The target was an RNA polymerase sigma factor 70 region 4 type 2 domain-containing protein from Eubacteriales, possibly represented by a single domain. Its site combined a largely hydrophobic helical surface with an acidic C-terminal loop.

Target sequence: MIRNSAKVFADIELREVIYSALQQLKTEYQIILLKYYYQEKLIREIASEEGIPESTVKTKLKRGREKLKEILIKECVIDENEL

The binder was an antibody Fv, which began as: VH: QVQLPESGPRLVKPSETLSLTCSVSGESVSRRYTYWTWIRQHPGKGLEWIGNIGSDGNTYYSPSLKTRLTISIDTSKNQFYLRLNSATAADTAVYYCARLRPVWDRGSLYLSALGVWGQGTTVTVSS VL: DIVMTQSPLSLPVTPGEPASISCRSSQSLLNIIGRSYLDWYLQKPGQSPQLLIYLASNRASGVPDRFSGSGSGTYFTLKISRVEAEDVGVYYCMQSFDFPATFGQGTKVEIK

Backbone model:
Amino acid sequence: MIRNSAKVFADIELREVIYSALQQLKTEYQIILLKYYYQEKLIREIASEEGIPESTVKTKLKRGREKLKEILIKECVIDENEL
Amino acid sequence: QVQLPESGPRLVKPSETLSLTCSVSGESVSRRYTYWTWIRQHPGKGLEWIGNIGSDGNTYYSPSLKTRLTISIDTSKNQFYLRLNSATAADTAVYYCARLRPVWDRGSLYLSALGVWGQGTTVTVSS
Amino acid sequence: DIVMTQSPLSLPVTPGEPASISCRSSQSLLNIIGRSYLDWYLQKPGQSPQLLIYLASNRASGVPDRFSGSGSGTYFTLKISRVEAEDVGVYYCMQSFDFPATFGQGTKVEIK
């Protein structure tokens, strides 16, 4: 039986922190980020499901990540400039 | 700026307890999502991870040291501690405290990277 | 335990020339999202270690851009594009993928 390490468990618990922060995003970003990162869908699949161009999916992913990072900094989960 | 000065006795007799303090300045030892870490460096050898304690009190110890090792936090003094029982000459090393916090990378969080280190304190275990 | 093996262990360099250090892990450090839990540290003479690179390829704040990290899974490289006198010291790779965290043996970089 393979036991997860303390580091692996900490990464799993950090998913709850990210999920809580995702709930603060506008629906358009939340949906795109969830499909791409947590449902592991291809950009082409997301574009088809959402009825938007692939270039728009890429733009929303970029902006969504930026907004999510801003929330995590505001909530002191990560440090803006320490690393 | 966060600083992590280590302190404690420089000489420890065999069989006695090695005890060190890390004094955290520039932030609270209780800061969420933070793991306070001890690392040591033996003469002529590389770095060895000892263990850490989360701001939530959860501890993670190196298996080779676990039976002798205690790491604890005192929030009122803003310090965390290393206690290593039954010291031997093999415990002679420079001891560092360090801070582990989440880092952001391309859409997710990772507990990786010891970004802040103390200056180190030399402990010799000898008669 | 994941064993980290560095090569070379000693690296004499001439200022202004490139340098390269490799680190190999006994197990993959790659997580499901595609990040490798491999960090690089420099310990300059008389100093504590300092973080250079985290998650294989990200430079830490304040680290000059002549330092770069690459690799994935089990094989990683730290490169210095042009070595400066201040770059001397011992370089360590560290994995934080699985318990317990482990370091490579170190690579001593010195001016020849």

Every structure and effect on binding came from computational prediction, and none was measured. Numbering ran sequentially along each chain, with binder residues marked VH or VL and target residues given no chain label.

At the start, CDR-H3 supplied most of the interface. VH Pro102, Trp104 and Leu109 rested against the target's helices, while VH Arg99 and Arg101, joined by VH Arg31 of CDR-H1, formed salt bridges with the acidic loop.

The first candidate, VL F97Q in CDR-L3, left predicted binding essentially unchanged. The phenylalanine had only grazed target Lys7 and Val8, and glutamine grazed Lys7, so neither seemed to contribute much. The parent sequence was kept.

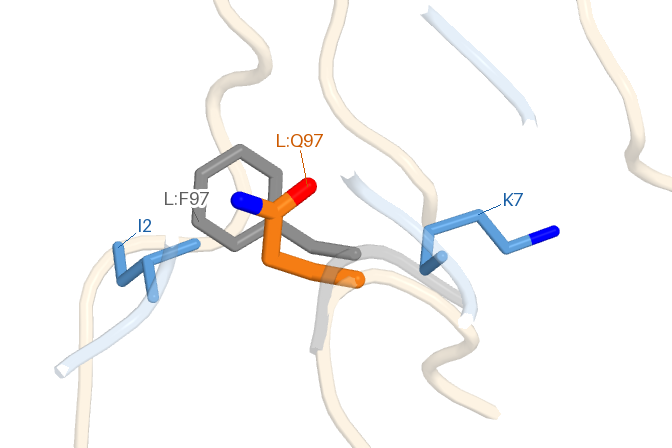
VL F97Q is shown with the old side chain in gray, the new one in orange, and target Ile2 and Lys7 in blue. These views use one predicted model apiece and draw its polar contacts as dashes; some don't hold up in repeat predictions, and the text doesn't count them.

VH W104D in CDR-H3 was computed to be unfavorable. Tryptophan had lain against target Arg65, Leu68, Lys69, Leu72 and Ile78, whereas the aspartate variant could not be placed reliably. Despite the basic residues nearby, a small carboxylate was probably a poor cover for this partly hydrophobic patch.

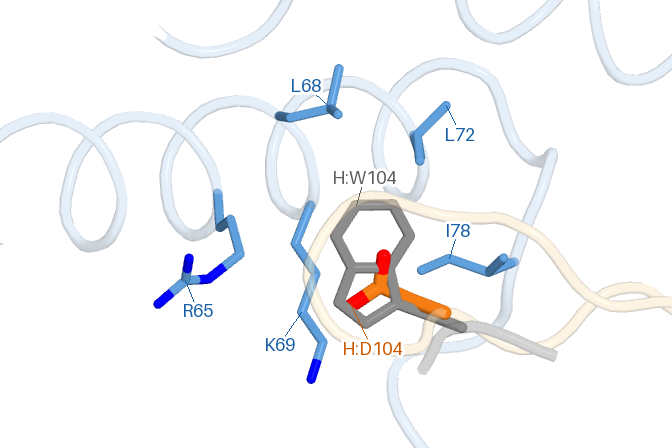
VH W104D is shown with target Arg65, Leu68, Lys69, Leu72 and Ile78.

With VH L111W, also in CDR-H3, predicted binding was improved. Tryptophan kept leucine's backbone hydrogen bond to target Lys7, added one to the backbone of Ala10, and packed against Ala10 and Leu14. An indole offers both a broad face and an NH donor, which plausibly explained the gain. Elsewhere, VH Arg31 and Arg101 gained salt bridges to Glu82, and VH Arg101 lost its bonds to Cys76 and Asp79. This candidate became the parent sequence.

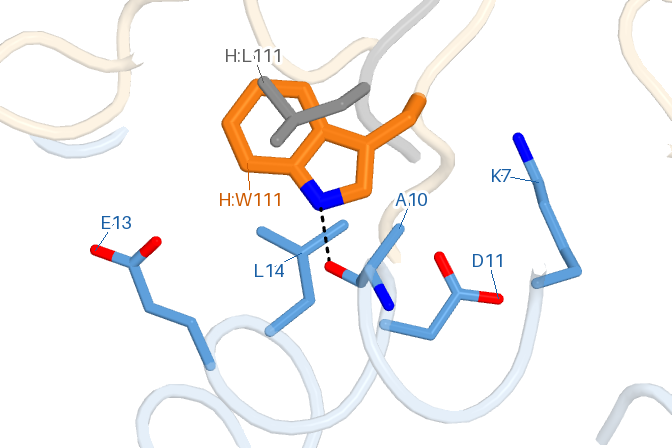
VH L111W is shown with target Lys7, Ala10, Asp11, Glu13 and Leu14.

A candidate pairing VH W104F with VH R106G in CDR-H3 was superior by the score. Phenylalanine gave up target Arg65 but still covered Leu68, Lys69, Leu72 and Ile78. Glycine lost the arginine's backbone hydrogen bond to Tyr37, while the backbone of neighboring VH Gly107 gained one to Tyr38. VH Leu109 also reached Val17, although VH Trp111 lost its bond to Lys7. A more flexible loop may have settled more comfortably, but neither substitution could be credited alone. Both were carried forward.

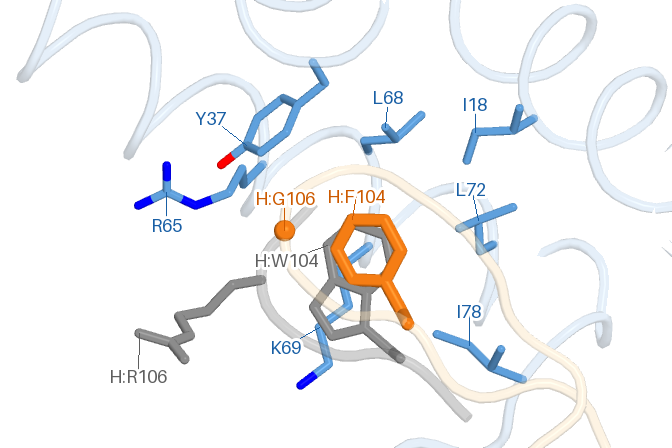
VH W104F and R106G are shown with target residues including Tyr37, Arg65, Leu68, Leu72 and Ile78.

Combining VH L109F in CDR-H3 with VL F97I greatly reduced predicted binding. The leucine had nestled among target Leu14, Val17, Ile18, Leu72 and Val77, while VL Phe97 merely brushed Lys7. No dependable model of the new complex emerged. Crowding at the enclosed VH position was a likely cause, though the pair did not isolate it.

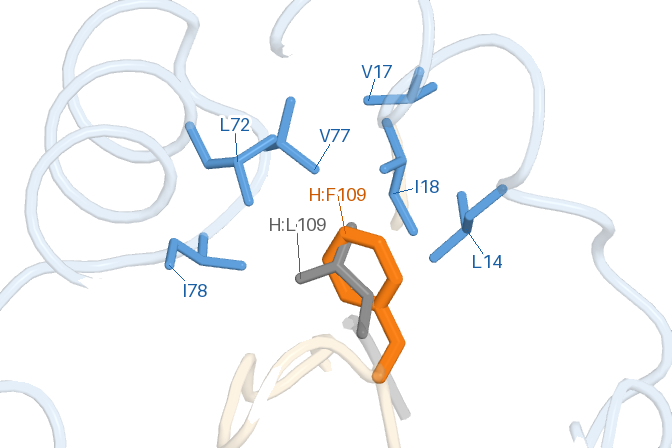
VH L109F is shown with target Leu14, Val17, Ile18, Leu72, Val77 and Ile78.

VH D56S in CDR-H2 was computed to be favorable and entered the parent sequence. Neither aspartate nor serine touched the target consistently. VH Arg31 gained a salt bridge to Glu82 as VH Arg101 lost one to Asp79, an exchange that did not clearly explain the result. Removing a negative charge may have suited the acidic parts of the target.

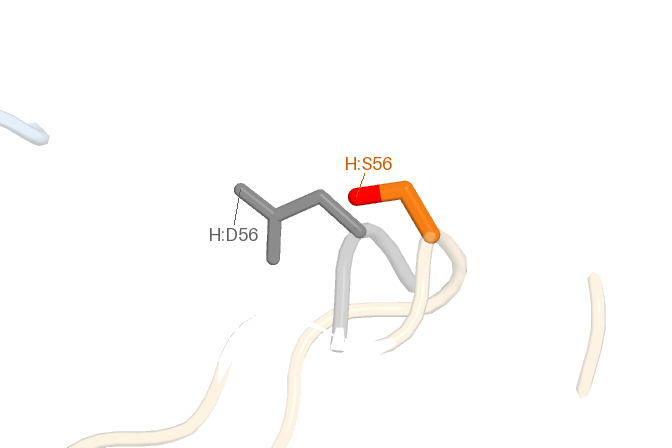
VH D56S is shown with no target residue close enough to be drawn.

The CDR-H3 substitution VH S108L was inferior by the score. Serine's hydrogen bond to target Tyr38 gave way to leucine packing against Tyr37. Although the VH Gly106 backbone gained a bond to Tyr37, Tyr38 lost its contacts with VH Gly107 and VL Ile33, and VH Trp111 lost its bond to Ala10. The added hydrophobic surface apparently did not repay these losses.

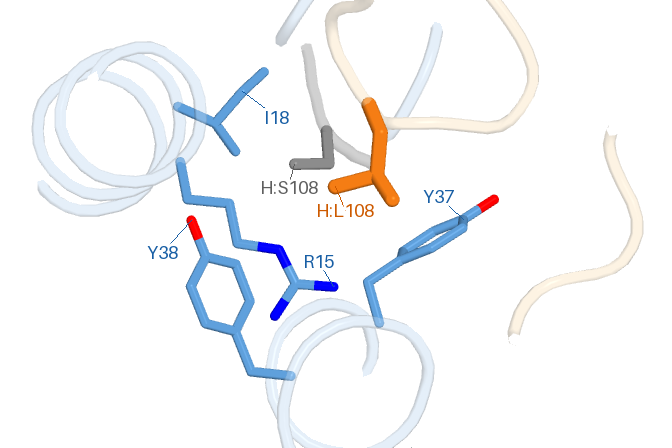
VH S108L is shown with target Arg15, Ile18, Tyr37 and Tyr38.

Predicted binding was reduced by VH W111Q. In the parent sequence, tryptophan hydrogen-bonded to target Lys7 and Ala10 and lay against Ala10 and Leu14. Glutamine retained only the Leu14 contact, and VH Arg31 and Arg101 let go of Glu82. An amide can donate hydrogen bonds, but that ability seemed insufficient without the indole's size and rigid shape.

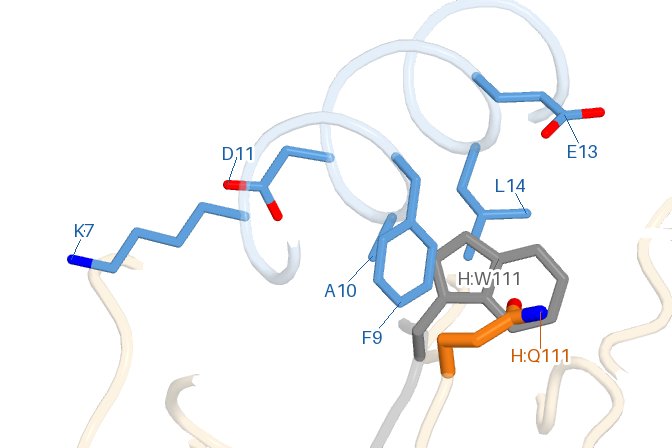
VH W111Q is shown with target residues including Lys7, Ala10 and Leu14.

VH S108R together with VL A60F in CDR-L2 was computed to be unfavorable. Arginine replaced serine's hydrogen bond to target Tyr38 with packing on that residue and a bond to the Tyr37 backbone. Phenylalanine leaned on Glu82, where alanine had only skimmed Leu83. The binder shifted, separating VH Arg31 from Glu82 and VL Ile33 from Tyr38. Either larger side chain might have displaced it.

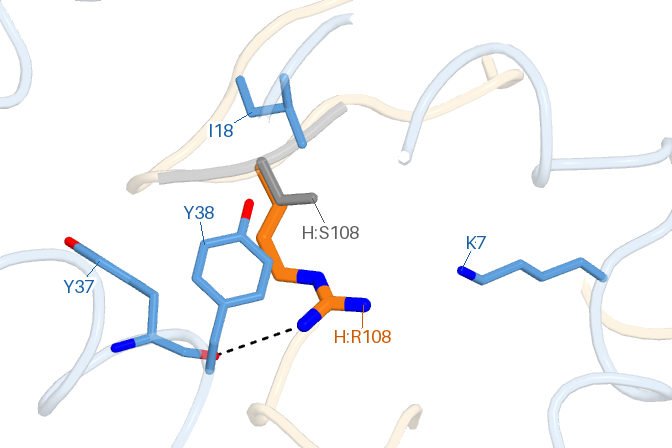
VH S108R is shown with target Lys7, Ile18, Tyr37 and Tyr38.

The candidate carrying VH G106L and VH S108V was inferior to the parent sequence by the score. Leucine made a backbone hydrogen bond to target Tyr37, which glycine had scarcely reached, and valine packed against the same tyrosine. However, serine's bond to Tyr38 disappeared, as did the packing of VL Ile33 on Tyr38 and VH Tyr60 on Ala6. Loss of the small hydroxyl side chain was again a possible cause.

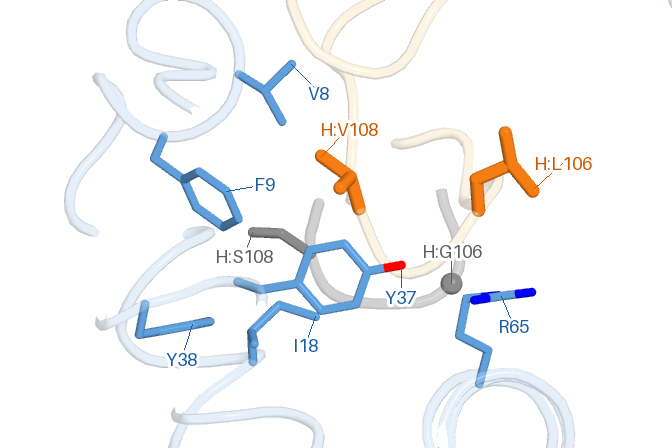
VH G106L and S108V are shown with target residues including Tyr37, Tyr38 and Arg65.

When VH S108L was joined by VL D98Y in CDR-L3, predicted binding was reduced. Tyrosine packed against target Asn4, whereas aspartate had only brushed Lys7. Leucine touched both Tyr37 and Tyr38, yet Tyr38 again lost its hydrogen bonds from the loop and its contact with VL Ile33. The VL substitution thus did not rescue one that had been unfavorable alone.

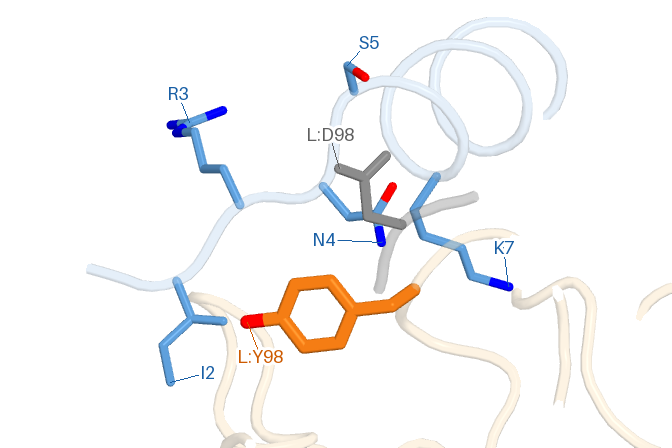
VL D98Y is shown with target Ile2, Arg3, Asn4, Ser5 and Lys7.

VH Y61M in CDR-H2 and VH R99H in CDR-H3 were jointly computed to be unfavorable. Neither residue at VH position 61 made a lasting target contact. The arginine, however, had formed a salt bridge with Glu82, which histidine hardly reached. Histidine is shorter and mostly neutral, so the missing charge pair was the more evident explanation, though it was not tested separately.

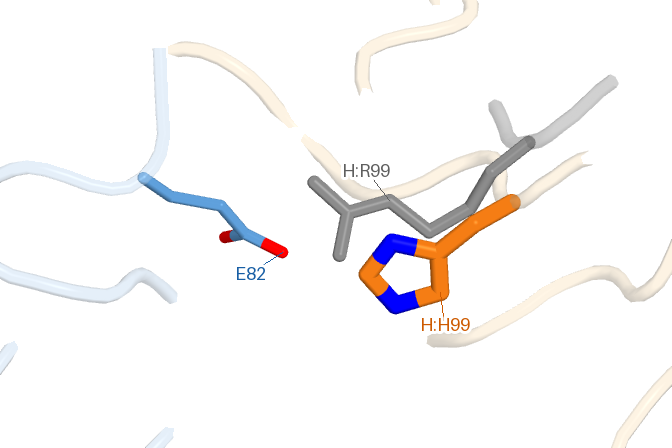
VH R99H is shown with target Glu82.

On its own, VH L109F was far inferior by the score. Phenylalanine kept most of leucine's hydrophobic partners, exchanging target Val17 for Ile78, but the binder moved. New contacts appeared, including a salt bridge from VH Arg32 to Glu13, while VH Pro102 left Leu14, VH Tyr60 left Ala6 and VH Arg31 left Glu82. The ring seemed too bulky to fit without disturbing the wider interface.

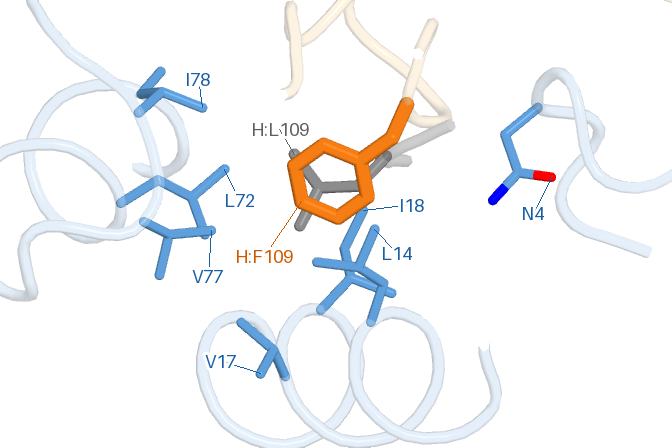
VH L109F is shown with target residues including Leu14, Val17, Ile18, Leu72, Val77 and Ile78.

With VH P102F in CDR-H3 and VL I32D in CDR-L1, predicted binding was sharply reduced. Proline had rested on target Leu14, and the isoleucine had no persistent target partner. The variant's placement was too uncertain to reveal new contacts. Replacing proline may have reshaped CDR-H3, although the new VL charge could also have mattered.

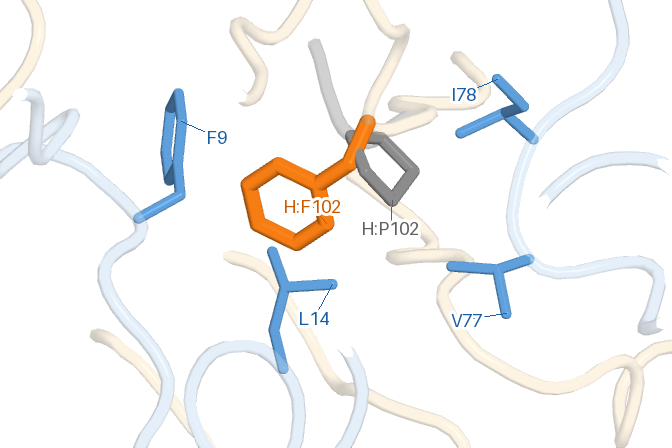
VH P102F is shown with target Phe9, Leu14, Val77 and Ile78.

VH W111L, a return to the starting residue, was computed to be strongly unfavorable. Leucine touched target Leu14 but lost tryptophan's hydrogen bonds and its packing on Ala10. The binder shifted, and its salt bridges leaned away from Glu82 toward Asp79. This suggested that the indole helped set the orientation of the whole Fv.

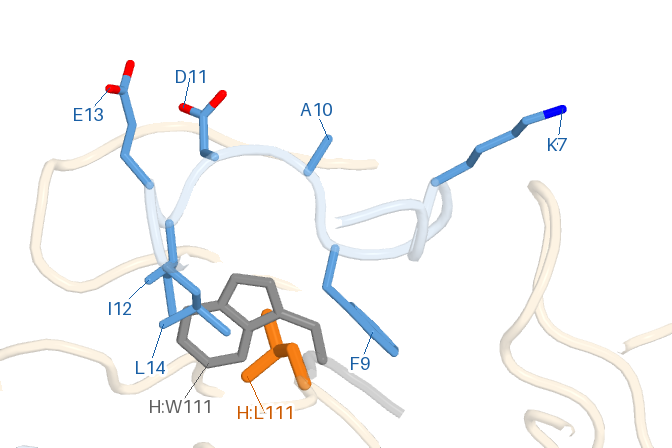
VH W111L is shown with target residues including Lys7, Ala10, Glu13 and Leu14.

A candidate with VH G106I and the CDR-L3 substitution VL S96Q was markedly inferior by the score. Glycine had lightly touched target Leu33, Tyr37, Arg65 and Leu68, and the serine backbone had hydrogen-bonded to Lys7. The new complex could not be modelled with confidence. A branched side chain might have strained CDR-H3, or glutamine might have disturbed the Lys7 contact.

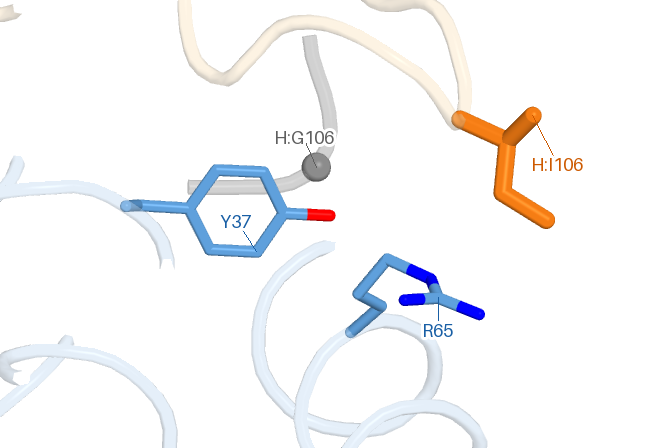
VH G106I, laid onto the parent sequence's pose, is shown with target Tyr37 and Arg65.

The best design overall carried VH D56S, W104F, R106G and L111W, with VL unaltered. Its predicted binding was greatly improved over the start, and its interface was modelled confidently.

Final sequence: VH: QVQLPESGPRLVKPSETLSLTCSVSGESVSRRYTYWTWIRQHPGKGLEWIGNIGSSGNTYYSPSLKTRLTISIDTSKNQFYLRLNSATAADTAVYYCARLRPVFDGGSLYWSALGVWGQGTTVTVSS VL: DIVMTQSPLSLPVTPGEPASISCRSSQSLLNIIGRSYLDWYLQKPGQSPQLLIYLASNRASGVPDRFSGSGSGTYFTLKISRVEAEDVGVYYCMQSFDFPATFGQGTKVEIK

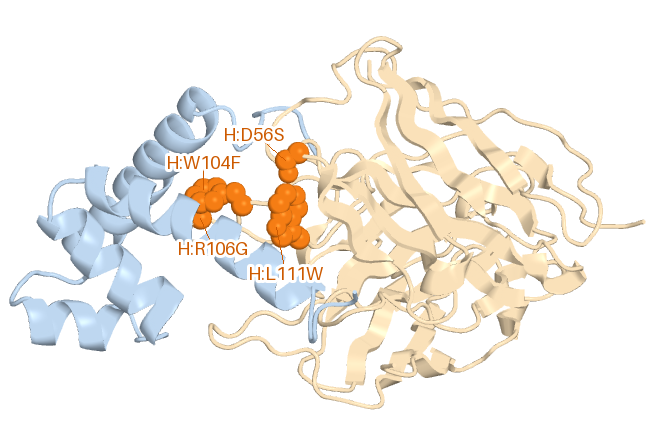
The final complex is shown with the target in pale blue, the binder in pale orange and the substituted side chains as orange spheres.

Taken together, the predictions favored a CDR-H3 that matched the target's helices in shape as well as hydrophobicity. They preferred tryptophan at VH 111 against Ala10 and Leu14, leucine at VH 109 among the aliphatic residues, an aromatic ring at VH 104 over Leu68 and Leu72, and serine at VH 108 to bond with Tyr38. Serine was also preferred to aspartate at VH 56, outside the direct contacts. Paired substitutions gave less certain support to proline at VH 102, glycine at VH 106 and arginine at VH 99, which met the acidic loop alongside VH Arg31 and Arg101. The changes to avoid, by these predictions, were an acid at VH 104, bulkier residues at VH 108, phenylalanine at VH 109 and smaller replacements for the indole at VH 111.